The starting design was an antibody Fv set against a TNase-like domain-containing protein from Sphingosinicella microcystinivorans. All structures and binding effects described here, however plausible, are computed predictions and not measurements.

Target: MFAAALILSCIAPSVHDGDSLRCQGERVRLVGIDAPEMADSPRCKDGRRARSDCHEGRAVTSRDLLRSLTRGEVRCTVTGRDTYGRVLARCVSDGVDLNKAMLRAGMARRYR

Starting design: VH: DVQLQESGPSLVKPSQTLSLTCSVTGDDIEYMVGSWIRKFPGNRLEYMGYVYFRGITNYNPSLKSRISITRDTSKNQYYLDLNSVTTEDTATYYCANIFMDYWGQGTLVTVSA VL: DIVLTQSPATLSVTPGNSVSLSCRASQSVSNDLHWYQQKSHESPRLLIKAANERVSGIPSRFSGSGSGTDFTLSINSVETEDFGMYFCQQWYSTPATFGGGTKLEIK

Here is the predicted structure of the unmutated complex.
């Protein structure tokens, strides 16, 4: 017997930055990628430097392009949770693999 | 490896439209972002704008009324149109990816009567 | 727009010596400051991203430092292939902008 994969589905989810969205009330992180950090993120506001760059212009650009890919139905296959409680997932919208598309566009880098 | 190469006329008359092509090899551009940058005489660089999936664009406000950036995924090309040029548009024009990690070779366009 | 001011405009150096190139931003750009090299008849090449991250394949004699408004590109033991133009670039605030460049030339 095979367990069904956990899948979140939503329409035009809210997108805060280039590697995160909210779907079915869950904070979803696109697994395996890291986008530039928004200037208003906690990591940037506290004077700390996260390993992600704090790049408002680049971060806004990355966020807006992820939004452009997620105007319709988004389906996220969950692969786990991170230490901050975000769902780690690979997401697809209109046949587009969002994790891969953000890497191909240069909007995010690989994150191990 | 992805490679970018600019092409187009080297001489354009004032008031005409400057039209350039960026040809991409090594990967398809469907989910790539194509940027245009120019370098003026005297080494001043200006980021002009970009085009992405579904024709989404963003332009430098200094050029907004004159610039159009488009793409054709079947030809794997990006295009730059700059309307109503003057001699101040004389520059070397480059295409690059969104955050300019890699650039084309550049093409010099002279605007002269 | 954020103005990036590079100094000096021209830097003459004997190969084997070390140099530092300055880039100052008109307002804080956090660590969103990148360095490019452009040799004669070539396109710009990214050397350093995010103030201090050397790009893969760039020789270790290149290093970057700074944050906020004051940034430095250091070249330890300059080699003959290093001569050319160096530009800093930010995209902390849109539009992306570049410094006016520093020409590194043989003394």
């Amino acid at each position: 017997m095979f367990a069904a994969a956990l899948i979140l589905s939503c329409i035009a989810p809210s997108v805060h930055d280039g590697d995160s969205l909210r779907c079915q009330g869950e904070r979803v992180r696109l697994v395996g990628i890291d986008a530039p950090e928004m200037a208003d993120s906690p990591r940037c506001k506290d004077g700390r430097r996260a390993r992600s760059d704090c790049h408002e212009g680049r971060a806004v650009t990355s966020r807006d392009l992820l939004r452009s890919l997620t105007r319709g139905e988004v389906r996220c296959t969950v692969t786990g949770r991170d230490t901050y409680g975000r769902v780690l997932a690979r997401c697809v919208s209109d046949g587009v693999d969002l994790n891969k598309a953000m890497l191909r566009a240069g909007m995010a880098r690989r994150y191990r | 490896d992805v490679q970018l190469q600019e092409s187009g006329p080297s001489l354009v008359k004032p008031s005409q439209t400057l039209s350039l092509t960026c040809s991409v090899t090594g990967d398809d551009i469907e989910y790539m972002v194509g940027s245009w940058i120019r370098k003026f005489p005297g080494n001043r660089l200006e980021y002009m704008g970009y085009v992405y999936f579904r024709g989404i664009t963003n332009y430098n406000p200094s050029l907004k009324s004159r610039i159009s950036i488009t793409r054709d995924t079947s030809k794997n090309q990006y295009y730059l149109d700059l309307n109503s040029v003057t001699t101040e548009d004389t520059a070397t024009y480059y295409c690059a990816n969104i955050f300019m990690d890699y650039w084309g070779q550049g093409t010099l366009v002279t605007v002269s009567a | 727009d954020i103005v990036l001011t590079q100094s000096p405009a021209t830097l003459s150096v004997t190969p084997g010596n070390s140099v530092s190139l300055s880039c100052r931003a008109s307002q804080s750009v956090s660590n969103d400051l990148h360095w490019y090299q452009q040799k004669s008849h070539e396109s710009p090449r990214l050397l350093i991203k995010a103030a201090n991250e050397r790009v893969s394949g760039i020789p270790s004699r290149f290093s970057g430092s700074g944050s906020g408004t004051d940034f430095t590109l250091s070249i330890n033991s300059v080699e003959t292939e290093d001569f050319g133009m160096y530009f800093c670039q930010q995209w902390y605030s849109t539009p992306a902008t570049f410094g006016g460049g520093t020409k590194l030339e043989i003394k």

Numbering runs sequentially along each chain. The heavy chain rested Tyr50, Tyr52 and Phe53 on a helix bearing the target's Thr61, Leu65 and Leu69, while heavy Asp27 and Asp28 formed salt bridges with target Arg104. Heavy Ile98 and Phe99 covered target Gly106 and Met107. The light chain lay along the target from Cys54 to Arg58, with light Asp32 pairing with that arginine.

## Round 1: Both chains

Heavy F53I+F99Q with light S30W+N31H gave a variant predicted to associate with the target more readily than the starting design. The pose shifted. Heavy Gln99 added hydrogen bonds with target Arg58 and Gly106 that phenylalanine had not made, and heavy residue 53 moved from target Leu69 to Val96. Two marginal light positions engaged: Trp30 reached target Ala39, and His31 hydrogen-bonded to Glu56. These gains apparently outweighed losing both salt bridges to Arg104. All four edits were kept, though none could be credited individually.

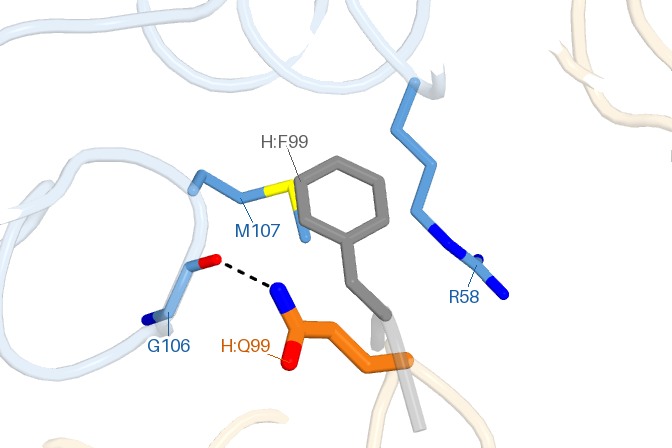
Heavy F99Q beside target Arg58, Gly106 and Met107, with the old side chain gray, the new one orange and target residues blue. Each close-up shows one of several predicted models, with close polar atoms joined by dashes; the description keeps to bonds found in a majority of the models.

## Round 2: Three heavy loops and light 92

The heavy V33Y+Y52F+I98T and light Y92D variant was predicted to bind far less strongly than the best design so far, and yielded no reliable pose. Heavy Val33 had touched target Ala105, heavy Tyr52 the leucines and Ala101, heavy Ile98 Thr61 and Met107, and light Tyr92 Val60. Extra bulk or polarity may have disturbed these largely nonpolar contacts.

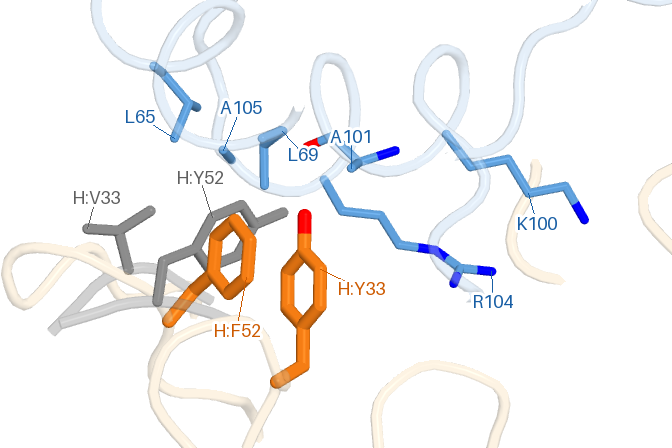
Heavy V33Y+Y52F near target Leu65, Leu69, Ala101 and Ala105.

## Round 3: Heavy 50 and light 91

Heavy Y50I with light W91T behaved in the model as a severely compromised binder, with no trustworthy placement. Heavy Tyr50 had leaned on target Leu65, and light Trp91 on Thr61. Shorter, branched side chains may not have reached that helix.

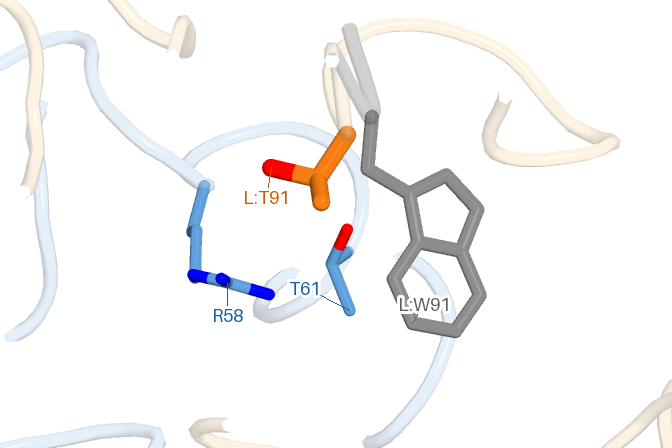
Light W91T, laid onto the earlier pose, with target Arg58 and Thr61.

## Round 4: Heavy 50 alone

Against the target, heavy Y50M was predicted to perform far worse than the best design so far. This CDR-H2 edit alone left the pose uncertain. Methionine is hydrophobic but flexible, so the result suggested that nonpolar character was not enough to replace tyrosine against target Leu65.

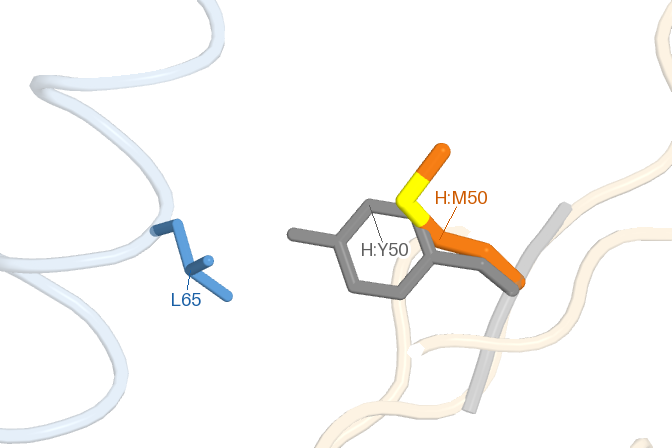
Heavy Y50M, laid onto the earlier pose, with target Leu65.

## Round 5: Heavy 31 and 53, and CDR-L3

Heavy Y31F+I53T with light Y92S+T94E rendered the binder far less potent in prediction, and no convincing complex emerged. Heavy Tyr31 had lain across target Lys100, Ala101 and Arg104, heavy Ile53 on Val96, and light Tyr92 on Val60. Light Glu94 may also have brought negative charge near target Asp64, which the threonine had grazed, but the causes could not be separated.

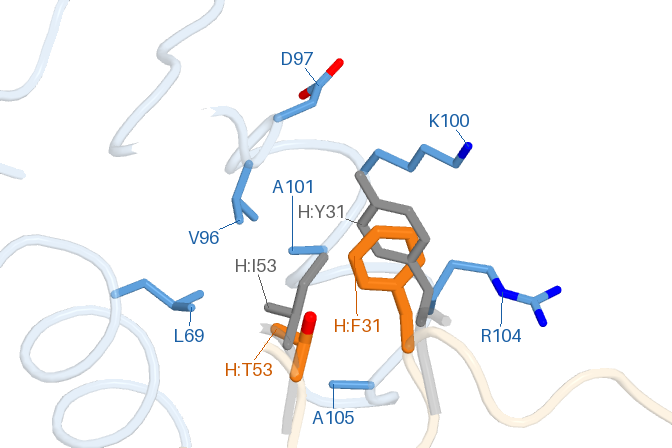
Heavy Y31F+I53T near target Val96, Lys100, Ala101 and Arg104.

## Round 6: Heavy 31 and 54

Computed assessment placed heavy Y31H+R54K far below the best design so far, without a dependable pose. Heavy Arg54 had paired with target Asp94 and hydrogen-bonded to the backbone of Leu69 and Ser93. Lysine keeps the charge but lacks the broad guanidinium group that can bridge several partners. The smaller ring at heavy 31 could equally have been responsible.

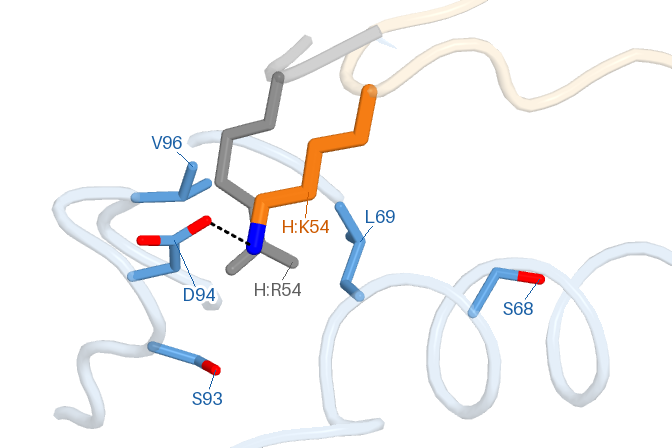
Heavy R54K near target Leu69, Ser93, Asp94 and Val96.

## Round 7: Heavy 52 alone

With heavy Y52F, the variant was predicted to associate more readily than the best design so far, and the edit was kept. Phenylalanine gave up the hydrogen bond to the target's Ala101 backbone but still covered Leu65, Leu69 and Ala105, and heavy Asp28 regained its salt bridge with Arg104. This nonpolar patch seemed to prefer a ring without a hydroxyl. The same edit had been part of round 2, showing how a combination can hide a useful change.

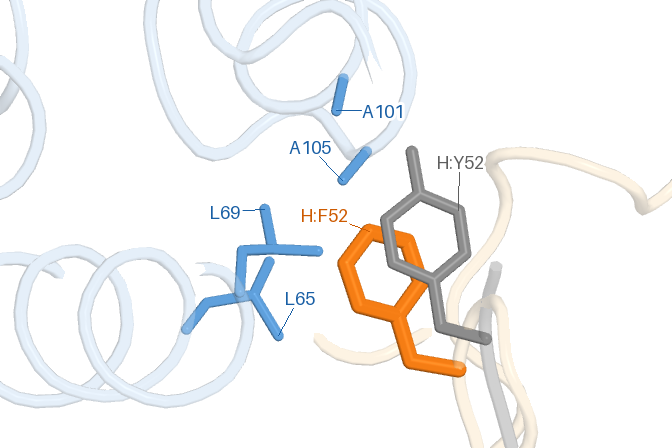
Heavy Y52F among target Leu65, Leu69, Ala101 and Ala105.

## Round 8: Light 52 and 92

The light N52D+Y92N variant was expected to bind much less strongly than the best design so far. Light 52 had no stable contact in either form. Light Asn92 made a backbone hydrogen bond with target Gly57, whereas tyrosine had only brushed Val60. Heavy Arg54 lost its packing on target Val96 and heavy Ile98 left Thr61, but these changes hardly explained so large a drop.

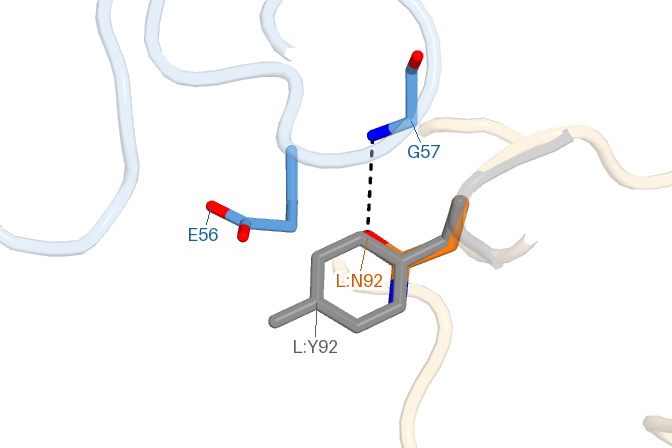
Light Y92N with target Glu56 and Gly57, the old binder laid onto the new pose.

## Round 9: Heavy 28 and 50, light 49 and 92

Heavy D28E+Y50F with light K49R+Y92G was modelled as a badly compromised binder. The pose shifted, and heavy Glu28 traded the salt bridge with target Arg104 for a backbone hydrogen bond. Heavy Phe50 still reached target Leu65 and added Thr61, while light 49 stayed out of steady contact. Light Gly92 only skimmed the target and may have loosened its loop, though no edit was isolated.

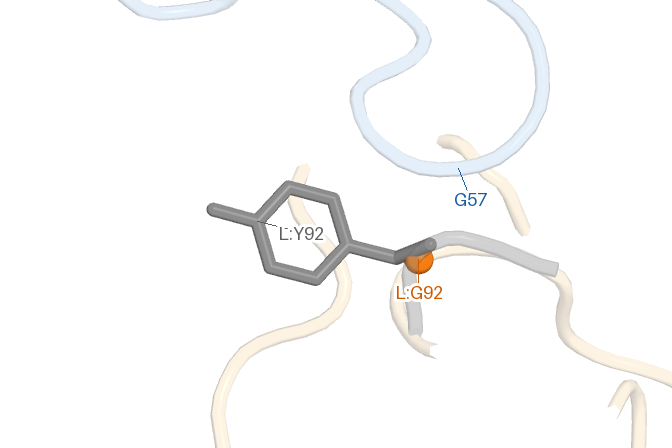
Light Y92G with target Gly57, the old binder laid onto the new pose.

## Round 10: Light 30 and 52

Light W30S+N52S was predicted to perform on par with the best design so far and was not adopted. Serine at light 30 nearly gave up tryptophan's contact with target Ala39, and light 52 remained unengaged. In this pose, the large ring apparently contributed little.

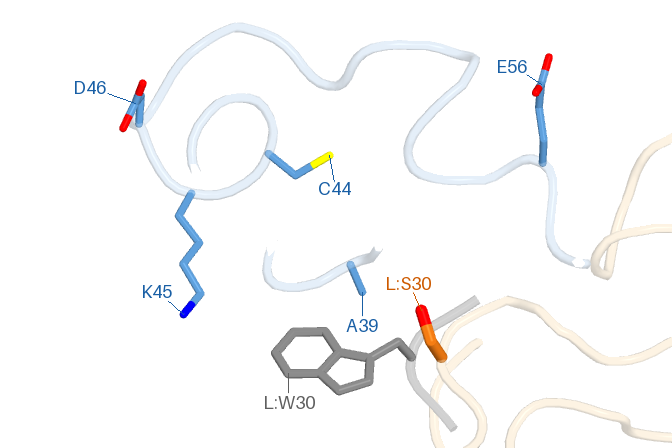
Light W30S near target Ala39, Cys44 and Glu56.

## Round 11: Heavy 54 alone

Heavy R54I left the binder less potent in prediction than the best design so far. Isoleucine still touched target Asp94 and Val96, but lost the salt bridge to Asp94 and the hydrogen bond to the Leu69 backbone. Arginine's polar tip therefore seemed to supply something that packing could not.

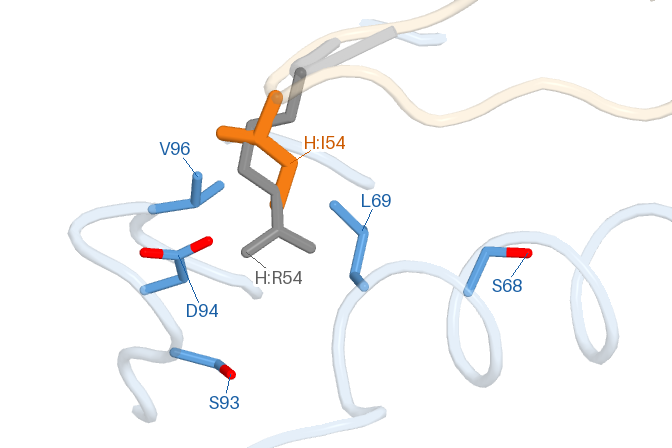
Heavy R54I near target Leu69, Asp94 and Val96.

## Round 12: The third loop of each chain

Computed assessment put heavy Q99F with light W91D above the best design so far, and both edits were kept. In a shifted pose, light Asp91 replaced tryptophan's packing on target Thr61 with a salt bridge to Arg58 and a hydrogen bond to His55. Heavy 99, back to its original phenylalanine, lost its hydrogen bonds but lay against target Arg58 and Met107. Light Trp30 also reached target Cys44. Flanking Arg58 with a carboxylate and a ring plausibly helped, although neither edit was tested alone.

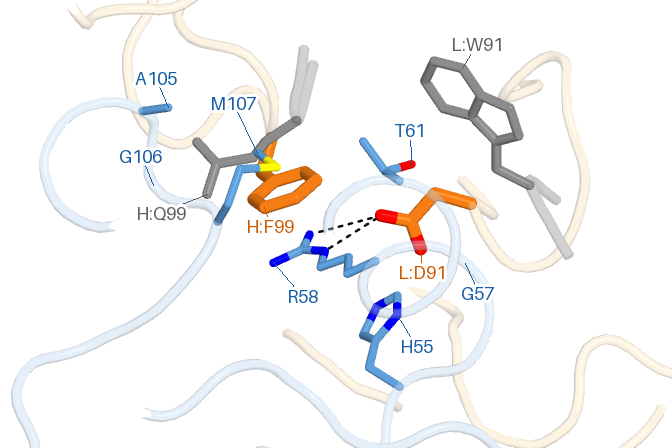
Heavy Q99F and light W91D around target His55, Arg58, Thr61 and Met107.

## Round 13: CDR-H1 and two light loops

Heavy D28Y+Y31W with light D32M+N52K was predicted to associate far less readily than the best design so far, and could not be placed reliably. Light Asp32 had hydrogen-bonded to target His55 and the backbone of Glu56 and Gly57, which methionine's side chain could not readily imitate. Light Lys52 may have repelled target Arg51, and the bulkier heavy residues may have crowded Arg104.

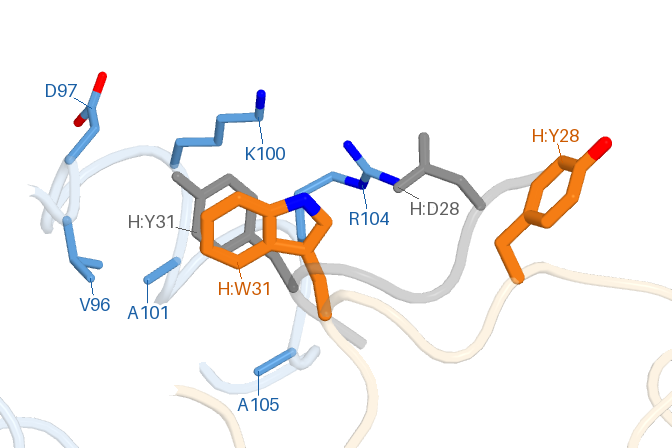
Heavy D28Y+Y31W near target Lys100, Ala101, Arg104 and Ala105.

## Round 14: Position 52 in each chain

The heavy F52D and light N52D variant was predicted to bind less strongly than the best design so far. Light Asp52 gained a salt bridge with target Arg51, but heavy Asp52 kept only Leu65 of the ring's three partners, and heavy Tyr50 lost that leucine. Putting a charge on the nonpolar patch likely cost more than the new pairing returned.

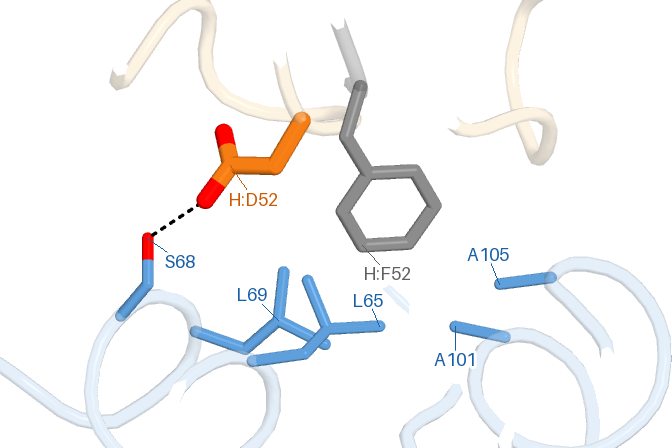
Heavy F52D near target Leu65, Leu69 and Ala105.

## Round 15: Heavy 100

Heavy M100L behaved in the model as a binder equivalent to the best design so far and was not adopted. Neither side chain at this CDR-H3 position steadily touched the target, which may explain the tolerance.

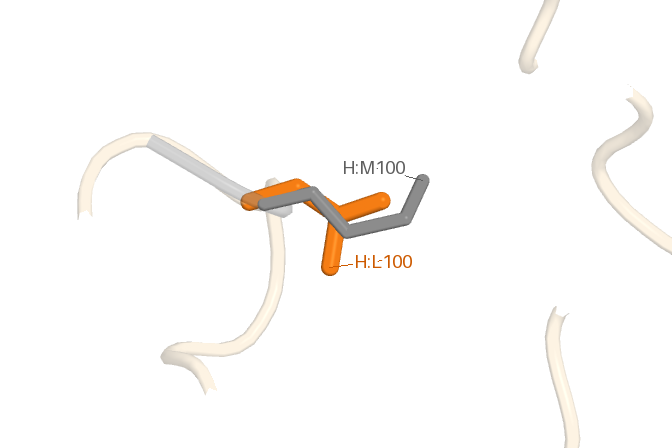
Heavy M100L, with no target residue close enough to be drawn.

## The resulting design

The best design came from round 12, carrying heavy Y52F+F53I and light S30W+N31H+W91D. It was predicted to bind far better than the start, with a confidently modelled interface.

Final design: VH: DVQLQESGPSLVKPSQTLSLTCSVTGDDIEYMVGSWIRKFPGNRLEYMGYVFIRGITNYNPSLKSRISITRDTSKNQYYLDLNSVTTEDTATYYCANIFMDYWGQGTLVTVSA VL: DIVLTQSPATLSVTPGNSVSLSCRASQSVWHDLHWYQQKSHESPRLLIKAANERVSGIPSRFSGSGSGTDFTLSINSVETEDFGMYFCQQDYSTPATFGGGTKLEIK

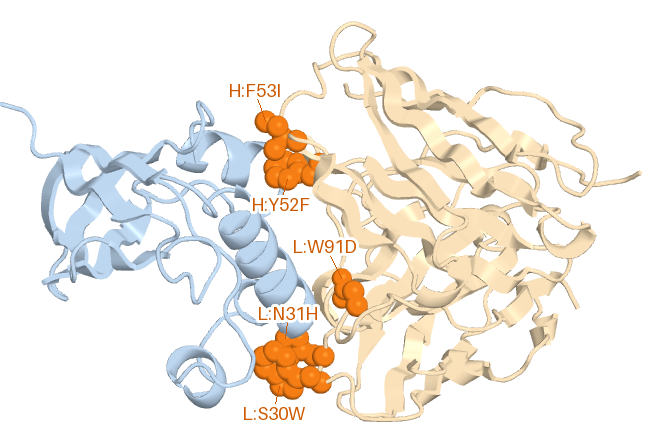
The whole final complex, with the target pale blue, the binder pale orange and side chains that differ from the start as orange spheres.

The predictions favored nonpolar cover for target Leu65, Leu69 and Ala105, through phenylalanine at heavy 52 alongside heavy Tyr50. They favored arginine at heavy 54, by target Asp94. Around target His55 and Arg58, the preferred design used light Asp32 and Asp91 as polar partners and heavy Phe99 for packing, while heavy Tyr31 and Asp27 met Arg104.

The predictions disfavored methionine at heavy 50, isoleucine at heavy 54 and, probably, a charge at heavy 52. Every variant that replaced heavy Tyr31 or light Tyr92 also fared far worse, but always with other edits present, so keeping those two rings was a precaution rather than a demonstrated requirement.